# Minibinder variants against a Xanthomonas integron gene cassette protein

The target is an integron gene cassette protein from Xanthomonas.

Target sequence: MTTDETCLAARKTMASMRDRIDGDATLKLTLEGMIAVEEAHFPDRTTYEAMAHIEECAACQRWSASWMDAQFPERVTHRERQSKYCCIHMFSAATHPDAEVRFAFEMFRGEDACWSINEQYAFARFCPWCGQELPNRAFEPEPIA

Starting binder sequence: SPSILFLNKKFKERAKSLMKKLDKAAGSDKGLKAKVKKYLSNVESTDDPDDLKLIISFINRNL

Here is the predicted structure of the unmutated complex.
């Protein structure tokens, strides 16, 4: 009926699923926006309809993103880590050991900064995906201990 | 736990759907439209669920 009542009811319903998220990876991925809102992902029609509203309402999407960040702080840390890289493809190439194309920052004999490709004697000066010149340091400098 | 095959399928479906929304929402922003075109090509070319998840996260930040 009123937008305020529908929004508040949907947000309350999403929040009521907090404990279910810990045991249901598909539900968590759905609430994170990583997979589509489908009725089969939810315990009942009421929760599905609440999430369908959140999917289509900009204010509720902003609320749900903030709520998810508050419930799962590692989402914020991961997003901040990713933002240090020149692009998402370089983030994957530099941080995923199973990636087909891997980049590593190296200090050859402590003197020569380089970016190696796939642990081989092959070096890059530029990101092959976004074209930015690669820095003379790792994208993730030393973390605060 | 969902299988890798299931995740790839669902992530690709989600990425394509969100890319359509982002392209429409971008309007006259040529920089964002160029990124949409590039990432749509990448969605089609990868089977790595971690890469797909990163693409979806990018789309969600820009909607």
């Amino acid at each position: 009926m009123t937008t305020d009542e529908t929004c508040l009811a949907a947000r309350k319903t999403m929040a009521s699923m907090r404990d279910r998220i810990d045991g249901d990876a598909t539900l968590k991925l759905t609430l994170e926006g990583m997979i589509a809102v489908e009725e089969a992902h939810f315990p009942d029609r009421t929760t599905y309809e609440a999430m369908a509203h959140i999917e289509e309402c900009a204010a509720c999407q902003r609320w749900s993103a903030s709520w998810m960040d508050a419930q799962f702080p590692e989402r914020v840390t991961h997003r901040e880590r990713q933002s240090k890289y020149c692009c998402i493809h370089m983030f994957s190439a530099a941080t995923h050991p199973d990636a087909e194309v891997r980049f590593a920052f190296e200090m050859f004999r402590g003197e020569d900064a380089c970016w190696s490709i796939n642990e081989q004697y092959a070096f890059a000066r530029f990101c092959p995906w976004c074209g930015q010149e690669l820095p003379n340091r790792a994208f993730e400098p030393e973390p605060i201990a | 736990s969902p299988s890798i095959l299931f995740l790839n399928k669902k992530f690709k479906e989600r990425a394509k759907s969100l890319m359509k929304k982002l392209d429409k929402a971008a309007g006259s922003d040529k920089g964002l439209k160029a990124k949409v075109k590039k990432y749509l090509s990448n969605v089609e070319s990868t089977d790595d669920p971690d890469d797909l998840k990163l693409i979806i996260s990018f789309i969600n930040r820009n909607l």

All structures and binding outcomes here are computed predictions, with no measured affinities behind them.

## Binder helices 2 and 3

What happens when binder lysine 38 changes to aspartate? This helix 2 lysine lies against target Trp129 and hydrogen-bonds to its backbone. Predicted affinity is about the same, so the starting design remains the baseline, the best design so far. Asp38 bonds to target His89 instead, and one contact may offset the other.

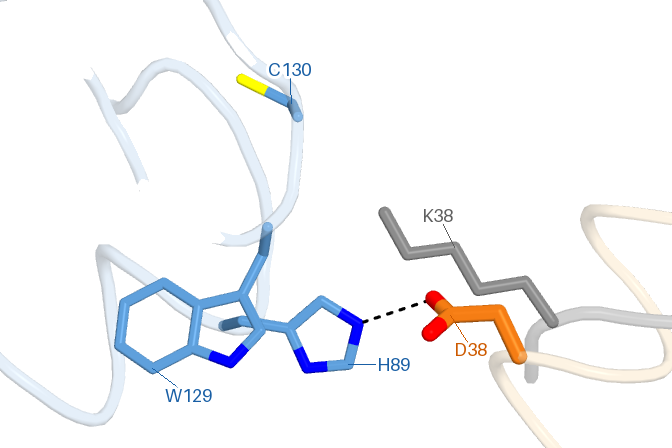
Binder lysine 38 (old side chain, gray) to aspartate (new, orange), with target His89, Trp129 and Cys130 in blue. Here and below, any dashes link polar atoms that lie close in one sampled model; the discussion ignores those that don't recur across predictions.

How does binder isoleucine 55 to phenylalanine fare? The isoleucine, on helix 3, only grazes target Ile88. The candidate is predicted to bind much like the baseline and is set aside. The ring also just brushes Ile88, so its bulk apparently buries little extra surface.

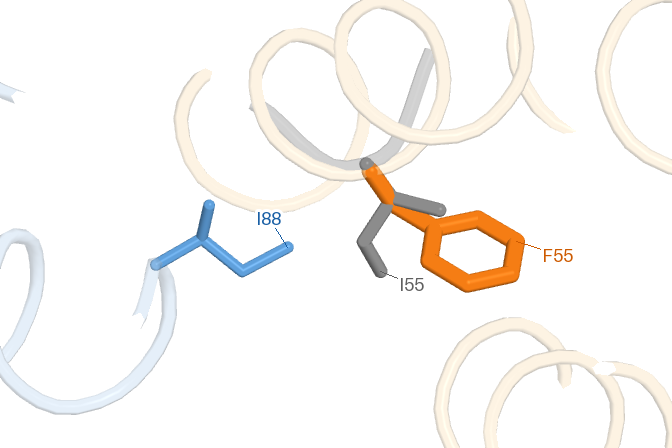
Binder isoleucine 55 to phenylalanine, beside target Ile88.

## Binder helices 1 and 3

What comes of changing binder lysine 10 to glutamate and aspartate 50 to threonine? Lys10, on helix 1, rests on target Ile35 and forms a salt bridge with Glu38, while Asp50, on helix 3, scarcely reaches target His96. Predicted affinity falls sharply, and the pair is dropped. No reliable binding arrangement emerges. Repulsion between the new glutamate and target Glu38 is plausible, but neither change is tested alone.

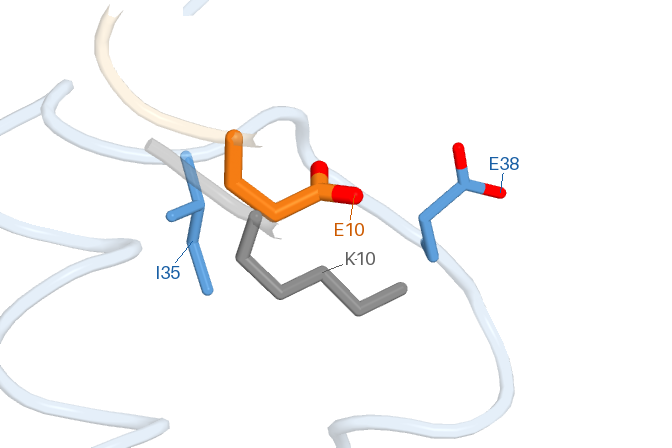
Binder lysine 10 to glutamate, with target Ile35 and Glu38.

What about binder arginine 14 to glycine with asparagine 60 to glutamine? Arg14, on helix 1, lies along target Met34, Ile35 and Ala36 and makes a salt bridge with Glu55. Both it and Asn60, on helix 3, hydrogen-bond to the backbone of target Gly33. The result is a large predicted loss, and the baseline stands. The binder cannot be placed with confidence. Glycine removes a well-connected side chain and tends to loosen helices, though the glutamine may contribute too.

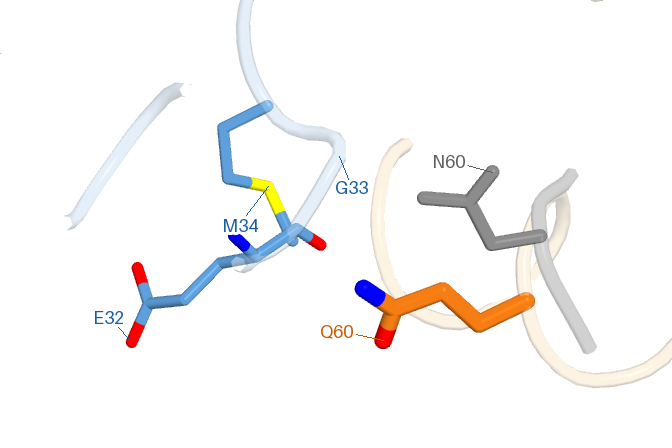
Binder asparagine 60 to glutamine, laid onto the baseline pose beside target Glu32, Gly33 and Met34.

What does binder lysine 10 to methionine do? The lysine meets target Ile35 and pairs its charge with target Glu38. The change is computed to be roughly neutral and is not kept. Met10 retains the Ile35 contact without the salt bridge, and the binder shifts. Among other adjustments, its Ser45 bonds to target His89, its Lys53 pairs with target Glu32, and its Pro2 leaves target Ala25. A positive charge at position 10 thus seems dispensable, perhaps because other contacts compensate.

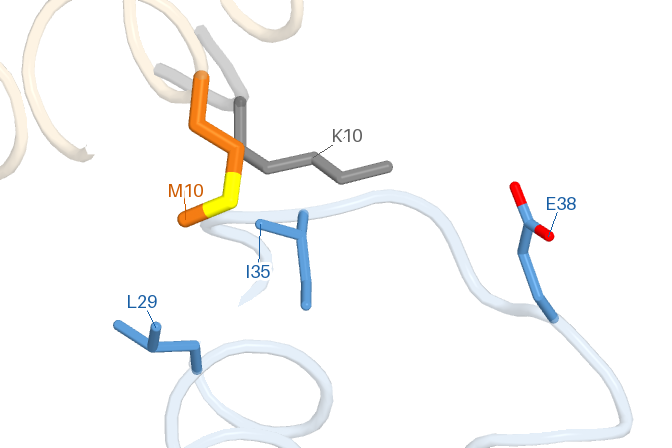
Binder lysine 10 to methionine, with target Leu29, Ile35 and Glu38.

How does the binder respond to leucine 54 to serine? This helix 3 leucine sits against target Phe91. The candidate is predicted to bind worse and is discarded. Its placement is uncertain, but a small polar side chain probably covers the target's aromatic ring poorly.

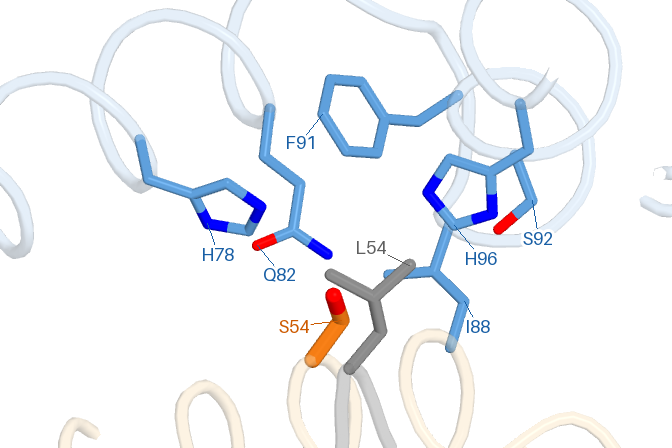
Binder leucine 54 to serine, with target residues including Gln82, Ile88, Phe91 and Ser92.

What if the only change is binder arginine 14 to methionine? The arginine engages target Gly33 through Ala36, along with Glu55. Predicted affinity is far lower, so arginine stays. No dependable pose is found. Methionine is long and suits a helix, which suggests that the missing ingredient is arginine's charged, hydrogen-bonding tip.

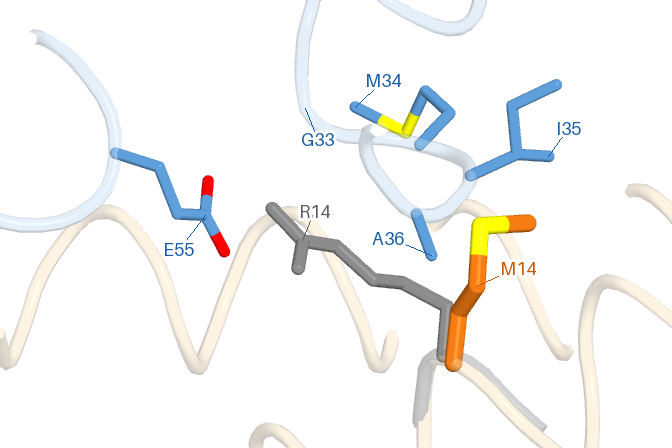
Binder arginine 14 to methionine, overlaid on the baseline pose with target Gly33 through Ala36 and Glu55.

What is the effect of binder phenylalanine 11 to tryptophan? The helix 1 phenylalanine nestles among target Leu29, Met34 and Ile35. The change is computed to be strongly unfavorable and is rejected. There is no trustworthy complex to inspect, but the larger double ring may not fit this hydrophobic patch.

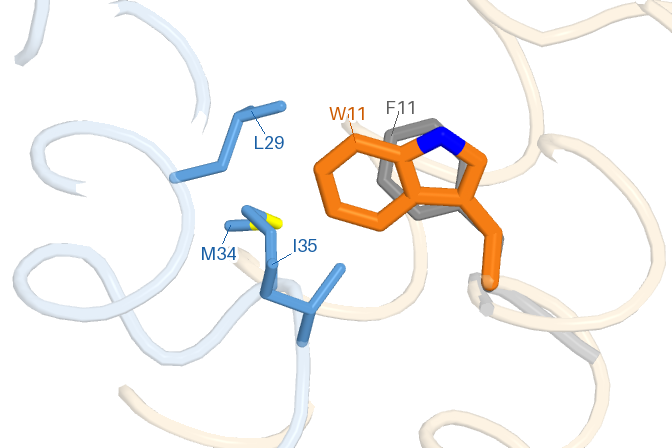
Binder phenylalanine 11 to tryptophan, set onto the baseline pose with target Leu29, Met34 and Ile35.

How do binder arginine 14 to asparagine and lysine 21 to asparagine fare together? Arg14 contacts target Gly33 through Ala36 and Glu55, and Lys21, further along helix 1, forms salt bridges with target Glu55 and Glu56. Predicted affinity falls steeply, and neither change is kept. The binding geometry is unresolved. Removing two positive charges opposite an acidic patch is a likely cause, though the share due to position 21 is unknown.

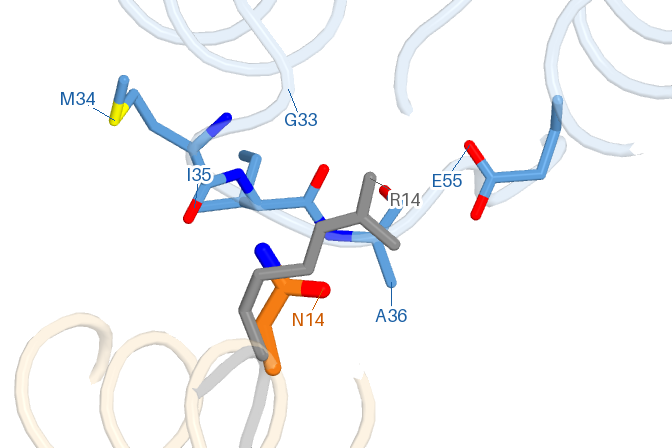
Binder arginine 14 to asparagine, placed on the baseline pose with target Gly33 through Ala36 and Glu55.

## The target surface around His89

What follows from binder lysine 38 to tyrosine? The lysine leans on target Trp129 and bonds to its backbone. Predicted affinity holds level, leaving the baseline as it is. Tyr38 touches and hydrogen-bonds to target His89, and binder Leu54 picks up target Ile88. As with aspartate here, the exchange looks like an even trade.

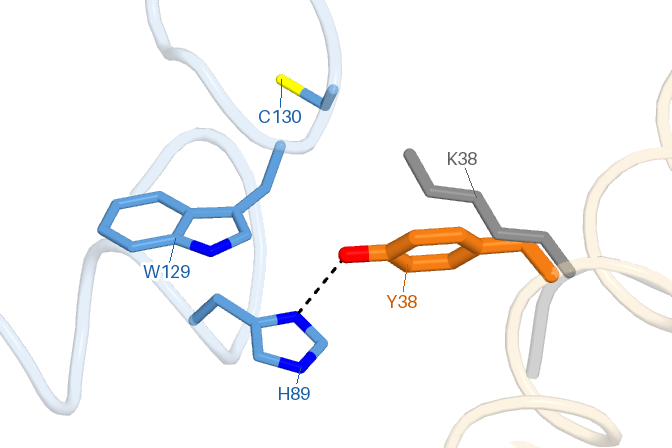
Binder lysine 38 to tyrosine, with target His89, Trp129 and Cys130.

And binder tyrosine 39 to histidine? This helix 2 tyrosine rests against target Ile88 and His89. There is no clear predicted gain or loss, and the change is left out. His39 makes no lasting contact with the target, suggesting that the tyrosine's packing contributes little.

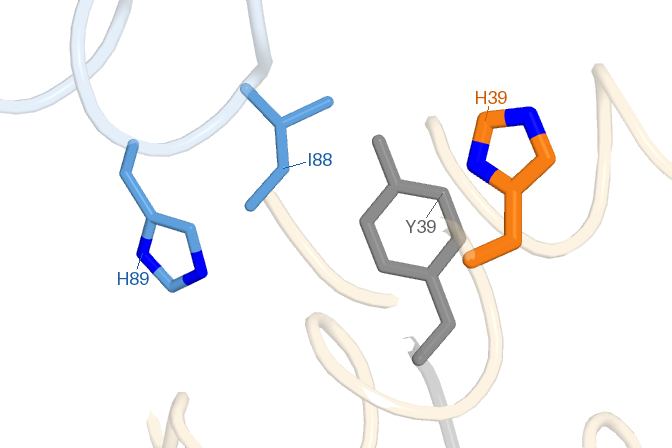
Binder tyrosine 39 to histidine, with target Ile88 and His89.

What happens with binder aspartate 51 to tyrosine? The aspartate, on helix 3, hydrogen-bonds to target Ser92. Predicted affinity rises, and this candidate becomes the baseline. Tyr51 lies against target His89 and Ser92 and bonds to His89, while binder Leu54 also reaches Ser92. The ring probably helps by covering more surface while still offering a polar group.

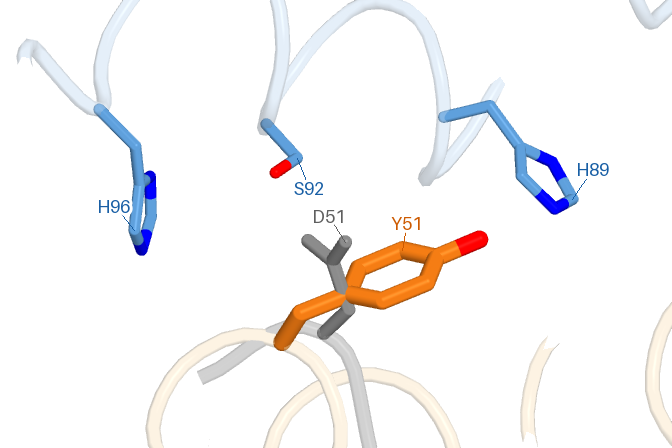
Binder aspartate 51 to tyrosine, with target His89, Ser92 and His96.

## The target patches at Met34 and Phe91

With Tyr51 in place, what does binder lysine 53 to arginine do? In this baseline the helix 3 lysine touches target Leu29 and Met34. The candidate is predicted to bind about equally well, so lysine remains. Arg53 keeps Met34, loses Leu29 and forms a salt bridge with target Glu32. The new charge pair may simply balance the lost packing.

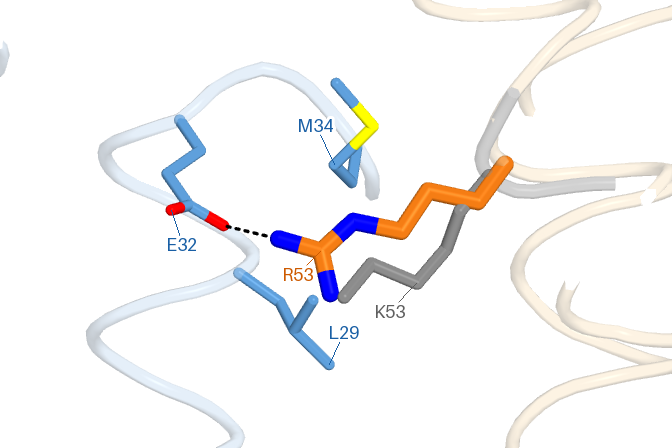
Binder lysine 53 to arginine, with target Leu29, Glu32 and Met34.

How does binder leucine 54 to phenylalanine compare? The leucine now contacts target Phe91 and Ser92. Predicted affinity is lower, and the baseline is retained. Phe54 meets target Ile88 instead, and binder Tyr51 gains that contact but loses its bond to target His89. Binder Tyr39 leaves both of those residues. Since serine also brings a predicted loss, this site seems to need leucine's shape as well as its hydrophobicity.

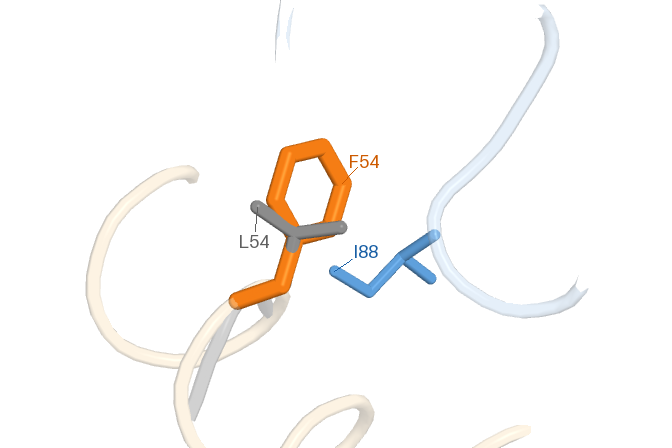
Binder leucine 54 to phenylalanine near target Ile88, with the old binder laid onto the new pose.

What results from binder arginine 14 to alanine plus arginine 61 to aspartate? Arg14 holds target Gly33 through Ala36 and Glu55, while Arg61, on helix 3, lies against target Arg79. The candidate is predicted to bind far worse and goes no further. It has no convincing docked position. The outcome matches the other replacements of Arg14, although the effect of Asp61 cannot be separated out.

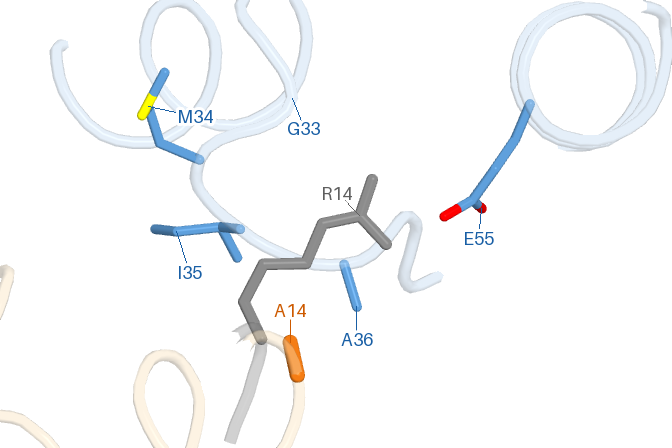
Binder arginine 14 to alanine, superimposed on the baseline pose with target Gly33 through Ala36 and Glu55.

## The margins of the interface

What does binder lysine 38 to aspartate do alongside Tyr51? Here the lysine only skims target Trp129. The change is computed to be favorable, and Asp38 joins Tyr51 in the baseline. The aspartate has no persistent target contact, so contacts do not explain the predicted gain. The same change is about neutral in the starting design, which suggests that its value depends on the surrounding residues.

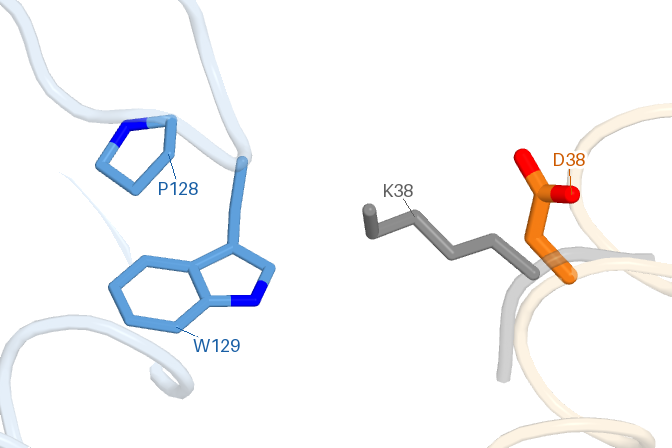
Binder lysine 38 to aspartate, with target Pro128 and Trp129.

What about binder leucine 5 to proline together with asparagine 62 to aspartate? Neither Leu5, early in helix 1, nor Asn62, late in helix 3, touches the target consistently. Predicted affinity is much higher, and both changes are carried forward. The new residues also lack stable target contacts, but others rearrange. Binder Phe6 meets target Thr26, binder Asp38 settles against target His89, and binder Tyr51 gains target Ile88 while giving up its His89 bond. Binder Tyr51 and Leu54 both leave target Ser92. An indirect effect on helix shape or charge is possible, and neither change can be credited alone.

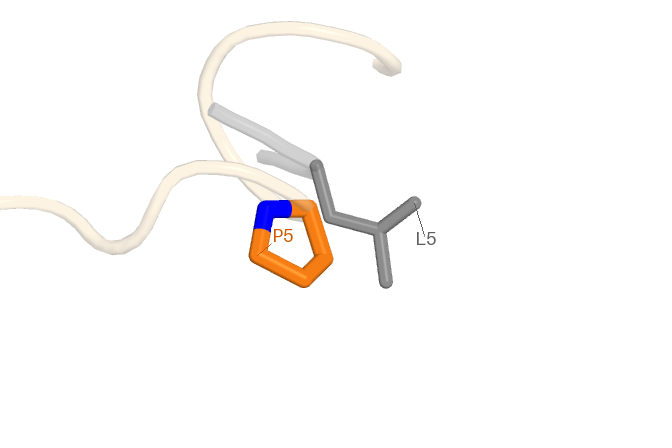
Binder leucine 5 to proline, with no target residue near enough to draw.

## The whole interface

Which design comes out best? It combines leucine 5 to proline, lysine 38 to aspartate, aspartate 51 to tyrosine and asparagine 62 to aspartate. It is predicted to bind far better than the start, and its interface is modelled with confidence.

Final binder sequence: SPSIPFLNKKFKERAKSLMKKLDKAAGSDKGLKAKVKDYLSNVESTDDPDYLKLIISFINRDL

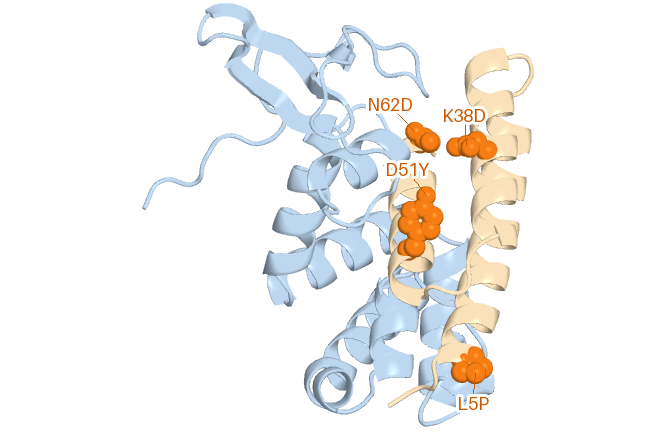
The final complex, with the target pale blue, the binder pale orange and side chains that differ from the start as orange spheres.

What does this target want from a binder? On helix 1, the predictions favor arginine at position 14, reaching the target's Gly33 backbone and Glu55, and phenylalanine at 11, against target Leu29, Met34 and Ile35. Binder position 10 accepts lysine or methionine beside target Ile35.

On helix 3, they favor leucine at 54, against target Gln82, Ile88 and Phe91, and tyrosine at 51, beside target Ile88. In the final model, binder Phe58 shares the patch under Leu54, and binder Arg61 bonds to the backbone of target Gln82, Tyr85 and Cys86, though neither role is tested alone. The predictions also favor binder Asp38 once Tyr51 is present, and Pro5 with Asp62 as a pair.

They argue against replacing binder Arg14, enlarging Phe11 to tryptophan, or putting serine or phenylalanine at 54. They also disfavor glutamate at binder position 10, near target Glu38, at least when it comes with threonine at 50.